Fitting a minibinder to a charged and nonpolar surface on YvaP

A surface that mixes charged and nonpolar groups makes competing demands on a binder. Arginines invite acidic partners, yet burying a charge costs it its water, and neighbouring hydrocarbon patches need a close fit. The putative HTH-type transcriptional regulator YvaP, from Actinomycetes, posed this problem for an 89-residue minibinder. All structures and binding effects here were computed, and only experiment could confirm them.

Target sequence: MSGVPESVERHCPAFQVAVELAGRRWNGAILLAAARGAARYSEFLTAVPGISERLLAQRLRELDAEGVLVRTVVPSTPVQITYSLTDKGTELVEAVRPLIAWGERWIGAGARVDG

Starting binder: MRAILKIIKKSGNENPVAIKDTIKAIVIQADDAFEDGELDEEEAKSNAFEQIKSQLSDFLESLSSEIRNQFEQAVKAYLDDFFAEDDDD

Backbone model:
Amino acid sequence: MSGVPESVERHCPAFQVAVELAGRRWNGAILLAAARGAARYSEFLTAVPGISERLLAQRLRELDAEGVLVRTVVPSTPVQITYSLTDKGTELVEAVRPLIAWGERWIGAGARVDG
Amino acid sequence: MRAILKIIKKSGNENPVAIKDTIKAIVIQADDAFEDGELDEEEAKSNAFEQIKSQLSDFLESLSSEIRNQFEQAVKAYLDDFFAEDDDD
């Protein structure tokens, strides 16, 4: 901590966590899919082309652990799992929406999440 | 999963999306147990395979033995592929 510049420390934990959470590859697309109504795993997989199945499962688990999504497991046979935005997640989507617009304007629809 | 969907559709099942979603939910739960350290990778795959057979038993009983074998092999291949993926792409 003492070796870190003062300005970095002033922006530190809350901003750093938010930037890394929202800016991690695929997370923006996942959040946008949820805001547009995706709920089942397969709907997210369709809405976020290029993501691998296991990586999507990992990201949904991460977003649930952060309280951005809530995972609901219906205790039925067969089992059903859905994800939905929390209030925290909805506010995060609104916070990143200008960044999404910036990307569409300056980078365009041809960009790939992997590159 | 494409191979699994192809087999489900070939079977004439009315709800291939529901069966697909069930398989994915079971695999997600097995992956949770693996990530939490409760199961190793082989245990997670075995658990998922047995849960798929158990929870979809009515669907599986509706299949000819040839189509059932194809489905089970496709599920095993899917589980191998799922657990072989990582996040470095």

The binder's second helix lay across the target's Tyr41 and Ile81, with acidic side chains reaching Arg40, Arg54, Arg61 and Arg71. Its fourth helix and tail met the target around Glu53. Each round edited the best design so far, called the parent. Edited residues are always the binder's, and the partners they touch are the target's.

The first round combined Lys20→His, Ile28→Met and Phe83→Leu. Lys20 had grazed Ser42, Ile28 had rested on Tyr41, and the backbone of Phe83 had hydrogen-bonded to Arg54. Predicted binding was far weaker, and no reliable bound arrangement emerged. Flexible methionine may have fitted the tyrosine poorly, but any of the edits could have been responsible.

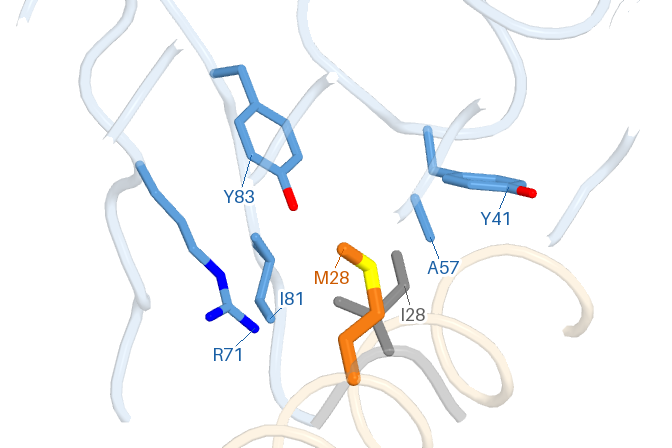
Ile28→Met near the target's Tyr41 and Ile81, with the old side chain gray, the new one orange and target residues blue. Here and below, any dashes link polar atoms that lie close in one sampled model; a bond that most other predictions lack is treated as absent in the text.

The second round made Ile26→Arg, Ile28→Val and Asp87→Glu, at residues that had brushed Val79, packed against Tyr41 and leaned on Leu55, respectively. This variant was far less likely to bind, by the model, and could not be placed with confidence. Both failed sets had replaced Ile28, which cast suspicion on that change without isolating it.

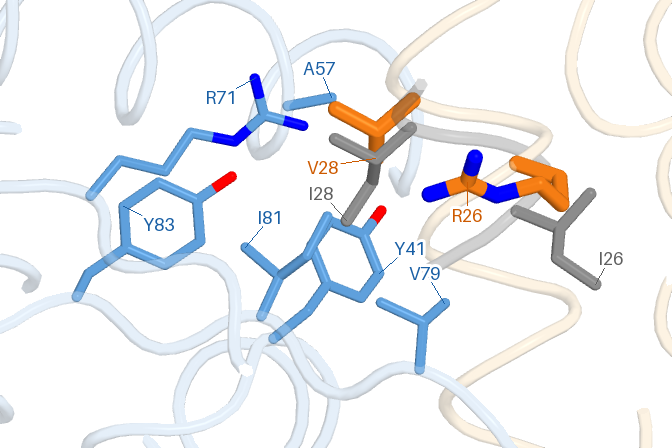
Ile28→Val and Ile26→Arg near the target's Tyr41, Val79 and Ile81.

Round three tried Gln29→Leu, where glutamine had lain against Ile81. The design was predicted to bind more tightly and became the parent. Leucine kept the same partner, probably suiting that nonpolar side chain better than an amide that needs hydrogen bonds.

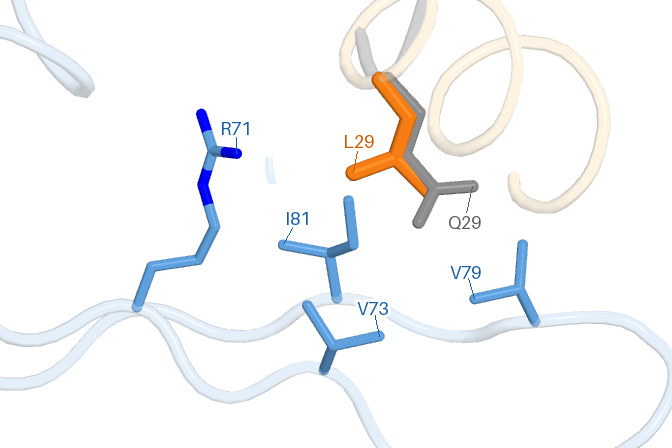
Gln29→Leu beside the target's Val73, Val79 and Ile81.

In round four, Glu85→Tyr replaced a tail residue that hydrogen-bonded to Ser52 and the backbone of Glu53 and Arg54, and packed against Arg54. Predicted binding was about the same, so the parent stayed. Tyrosine only skimmed Ser52 and Arg54, suggesting that those bonds brought little net gain.

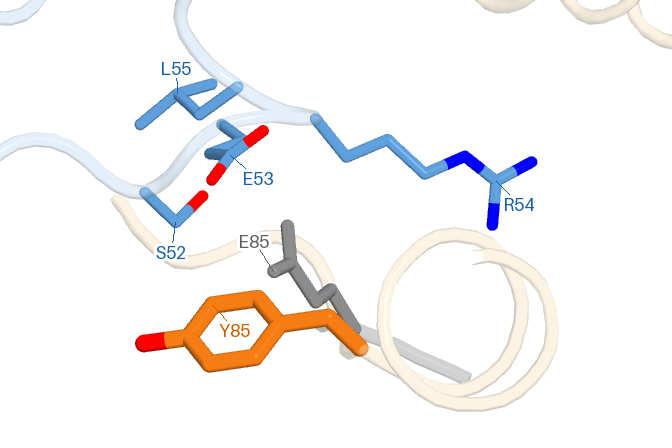
Glu85→Tyr beside the target's Ser52, Glu53 and Arg54.

Thr22→Gly, in round five, removed a side chain that sat against Pro78. Predicted binding was stronger, and the edit was carried forward. Glycine made little contact itself, but the binder's Ala18 backbone now bonded to the target's Gln80, its Lys20 bonded to Ser42, and its Ala25 packed against Val79. Removing bulk apparently let the helix settle closer.

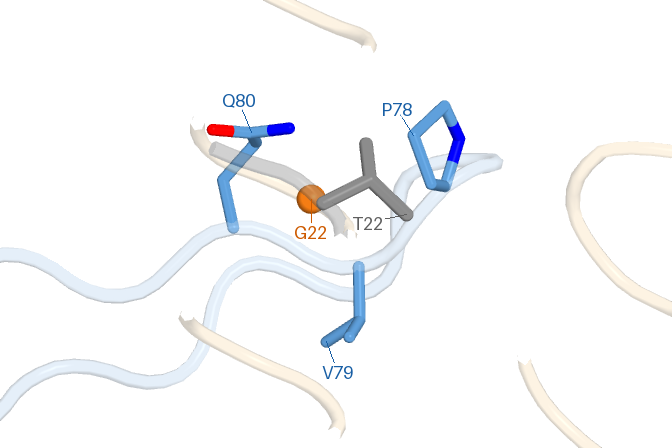
Thr22→Gly facing the target's Pro78, Val79 and Gln80.

Round six brought Lys24→Glu, Asp31→Leu and Tyr78→Trp together. Lys24 had touched Tyr41 and Ser42 and paired with Glu53, Asp31 had paired with Arg54, and Tyr78 had both packed against and hydrogen-bonded to Glu53. The result was more likely to bind, by the model, and became the parent. Glu24 kept only Tyr41, Leu31 packed against Arg54, and Trp78 preserved both interactions with Glu53. The binder's Glu35 swapped its salt bridge from Arg54 to Arg61. Packing may have outweighed the lost ion pairs, though no single edit could take the credit.

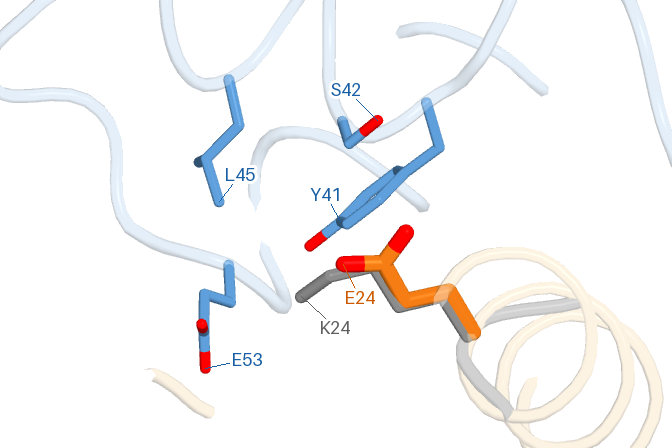
Lys24→Glu near the target's Tyr41, Ser42 and Glu53.

Round seven tested Glu85→Gln, where the glutamate bonded to Ser52 and the neighbouring backbone while lying near the like charge of Glu53. Predicted binding hardly moved, and the edit was dropped. Glutamine retained the bonds without the repulsion, so charge seemed to matter little here.

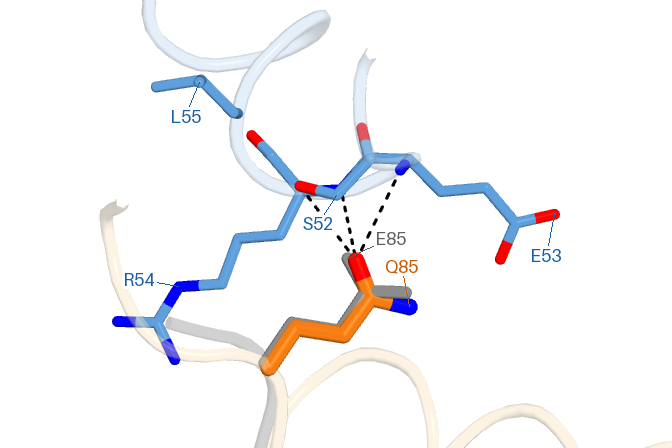
Glu85→Gln beside the target's Ser52, Glu53 and Arg54.

In round eight, Leu31→Lys altered the residue lying along Arg54. The variant was predicted to bind more weakly and was set aside. Lysine scarcely reached the arginine, and the binder's Glu35 lost hold of Gln58. A positive charge beside another, in place of nonpolar packing, was the likely cause.

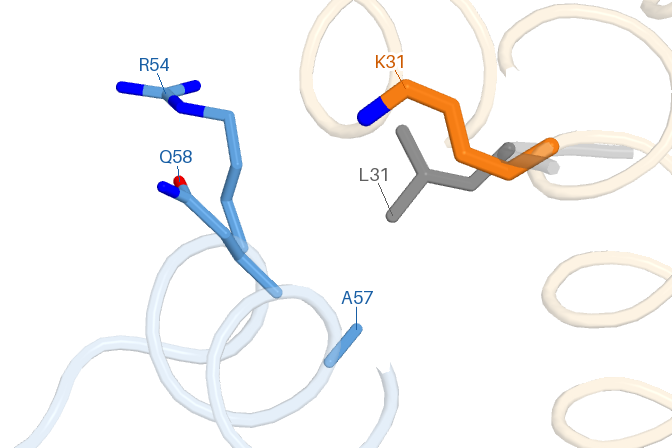
Leu31→Lys near the target's Arg54, Ala57 and Gln58.

Round nine joined Glu24→Leu, Ile26→Phe and Ile28→Ala. Glu24 had rested on Tyr41, Ile26 had grazed Val79, and Ile28 had spanned Tyr41 and Ile81. Predicted binding was much weaker. Leu24 still met Tyr41 and Phe26 packed against Val79, but Ala28 had no lasting contact, and the binder's Ala25 and Leu29 slipped off Val79. A cavity at position 28 was a plausible cause, although crowding by Phe26 could also have contributed.

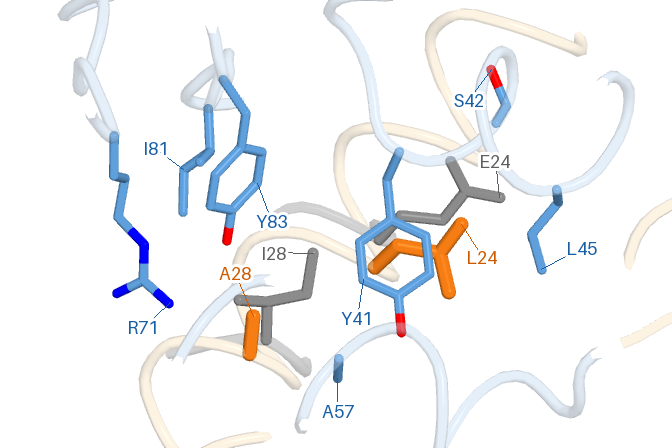
Glu24→Leu and Ile28→Ala near the target's Tyr41 and Ile81.

The tenth round made Gly22→Lys, Phe82→Trp and Asp89→Glu. Gly22 had lain lightly against the Pro78–Gln80 stretch, Phe82 had covered Glu53 and Arg54, and Asp89 had just reached Arg25. By the model, this design was less likely to bind. Yet Lys22 packed against Pro78, Trp82 extended to Tyr41 and Ala57, and Glu89 paired with Arg24. The binder's Ala25 did lose Gln80, but the contacts offered no clear explanation.

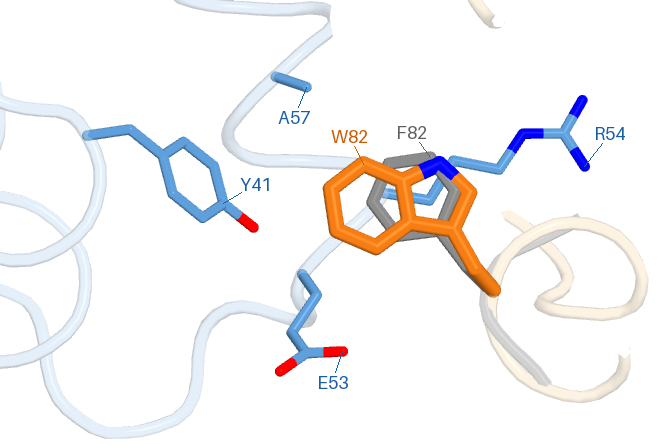
Phe82→Trp among the target's Tyr41, Glu53, Arg54 and Ala57.

Glu35→Asn, in round eleven, shortened a side chain that hydrogen-bonded to Gln58 and formed a salt bridge with Arg61. Predicted binding was essentially unchanged, and the parent stood. Asparagine barely reached either partner, implying that these interactions were dispensable.

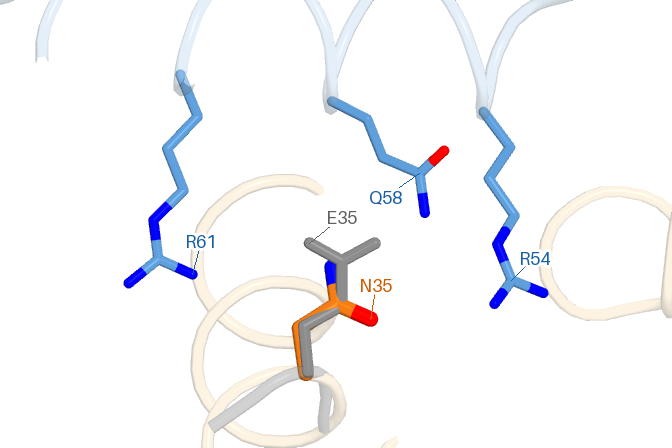
Glu35→Asn near the target's Arg54, Gln58 and Arg61.

Round twelve made Phe82→His, changing the ring that lay over Glu53 and Arg54. The design was predicted to bind far more weakly. Histidine held Glu53 but lost Arg54, and contacts loosened at the binder's Asp21, Asp32 and Glu35. The smaller, more polar ring probably covered the arginine too poorly to steady the interface.

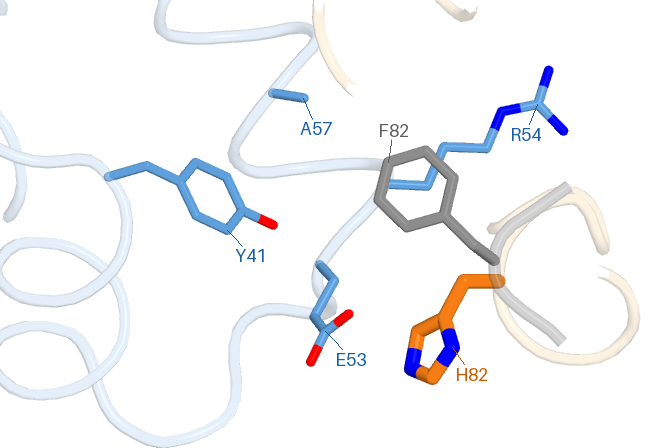
Phe82→His near the target's Glu53 and Arg54.

In round thirteen, Phe34→Gln replaced a ring that by now only brushed Arg54. The model found binding about equally likely, and the edit was not kept. Glutamine made equally little contact, as suited a peripheral position.

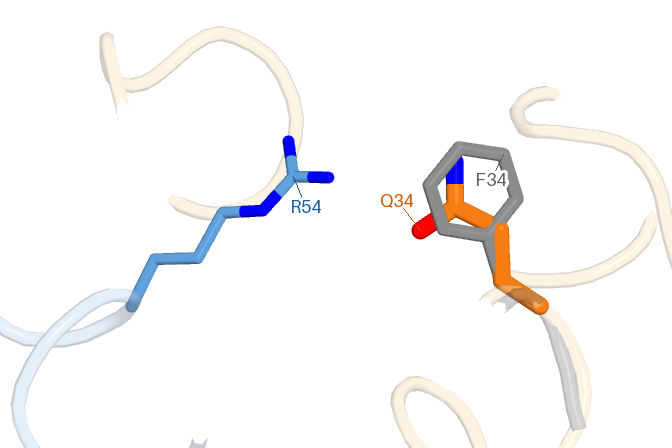
Phe34→Gln near the target's Arg54.

Round fourteen combined Ile26→Thr, Asp32→Gly and Glu85→Ala. Ile26 had grazed Val79, Asp32 had bridged Arg61 and Arg71, and Glu85 had bonded to Ser52 and the adjoining backbone. Predicted binding was weaker. All the replacements made only marginal contact. Since tyrosine had earlier shed the bonds at position 85 harmlessly, suspicion fell more on losing Asp32, whose glycine replacement could also loosen the helix.

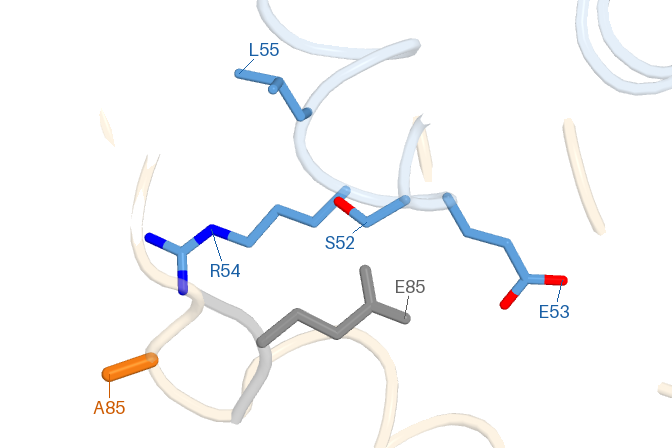
Glu85→Ala beside the target's Ser52, Glu53 and Arg54.

Asp21→Glu, in round fifteen, lengthened an acid that paired with Arg40 and hydrogen-bonded to Ser42. The variant was predicted to bind about as tightly as the parent, which was retained. Glutamate kept the salt bridge but lost Ser42, suggesting that the serine bond was expendable.

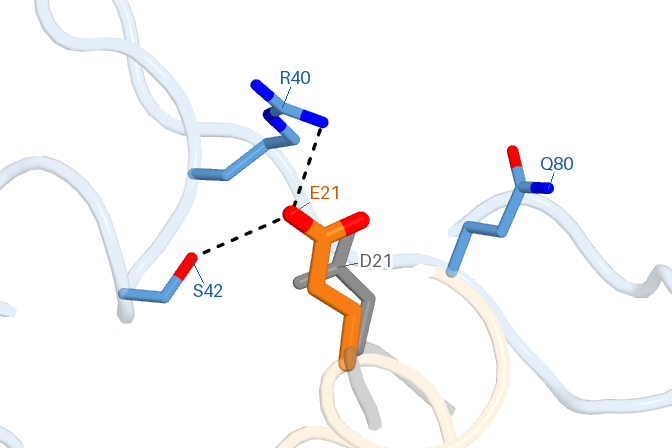
Asp21→Glu near the target's Arg40 and Ser42.

Round sixteen made Val17→Tyr, Ala18→Lys and Gly22→Val. Val17 had brushed Arg40, the Ala18 backbone had bonded to Gln80, and Gly22 had faced the Pro78–Gln80 stretch. Predicted binding stayed level, and the set was dropped. Tyr17 found no steady partner and Lys18 lost the bond, while the binder's Ala25 and Leu29 left Val79. Val22 packed against Pro78, perhaps compensating, so glycine was evidently not the only workable residue there.

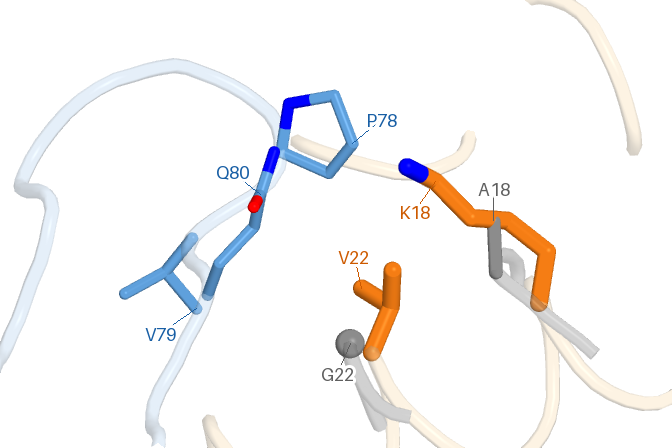
Gly22→Val and Ala18→Lys facing the target's Pro78, Val79 and Gln80.

In round seventeen, Leu29→Phe enlarged the residue resting on Val79 and Ile81. Binding was neither more nor less likely, by the model, and leucine stayed. The ring additionally reached Val73, but nonpolar character seemed to count for more than size.

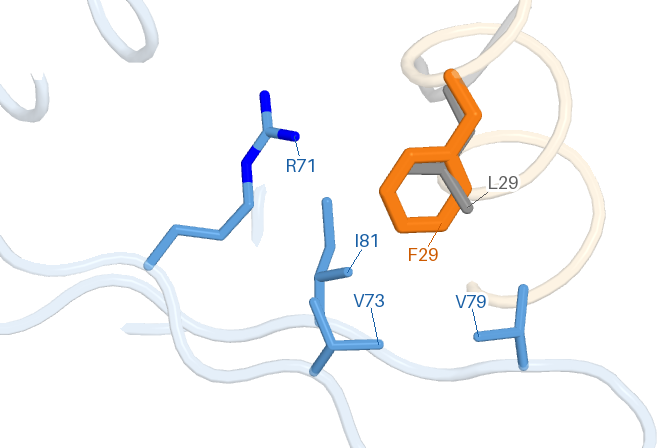
Leu29→Phe beside the target's Val73, Val79 and Ile81.

Round eighteen tried Glu35→Leu at the acid that engaged Gln58 and Arg61. Predicted binding was much the same, and the parent remained. Leucine packed against both partners, again suggesting that this position needed no charge.

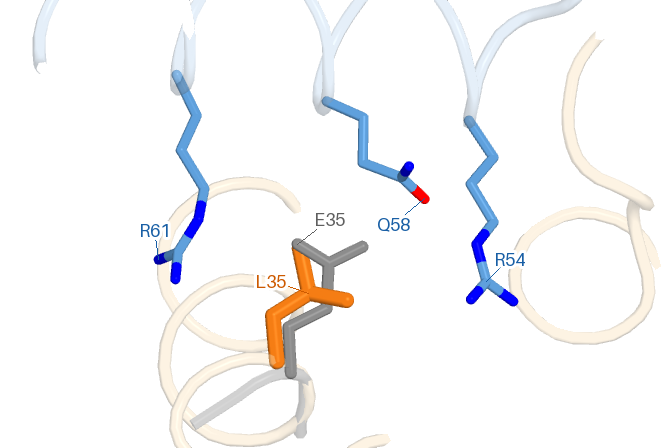
Glu35→Leu near the target's Gln58 and Arg61.

The best design was therefore that of round six, carrying Thr22→Gly, Lys24→Glu, Gln29→Leu, Asp31→Leu and Tyr78→Trp. It was predicted to bind far more tightly than the starting binder, with a confidently modelled interface.

Final binder: MRAILKIIKKSGNENPVAIKDGIEAIVILALDAFEDGELDEEEAKSNAFEQIKSQLSDFLESLSSEIRNQFEQAVKAWLDDFFAEDDDD

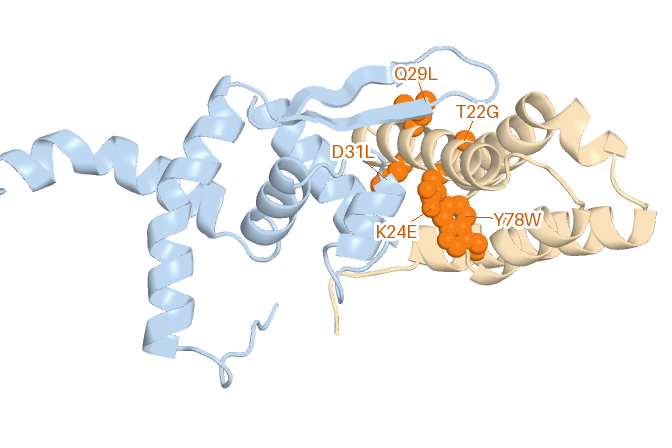
The final complex, with the target pale blue, the binder pale orange and side chains that differ from the start as orange spheres.

The predictions favored a nonpolar centre flanked by acids. On the binder, that meant leucine or phenylalanine at position 29 against the target's Val79 and Ile81, glycine rather than threonine at 22, and probably isoleucine at 28 against Tyr41 and Ile81, although 28 was never edited alone. The target's Arg54 was well served by packing from the binder's Leu31 and Phe82, with Trp78 bonding to the adjacent Glu53. The favored designs also kept an acid at 21 for the target's Arg40, and Asp32 for Arg61 and Arg71, though neither charge was removed on its own. Binder positions 34, 35 and 85 tolerated varied side chains. The predictions argued against lysine at 31, histidine at 82 and, less certainly, replacing Ile28 or stripping away Asp32.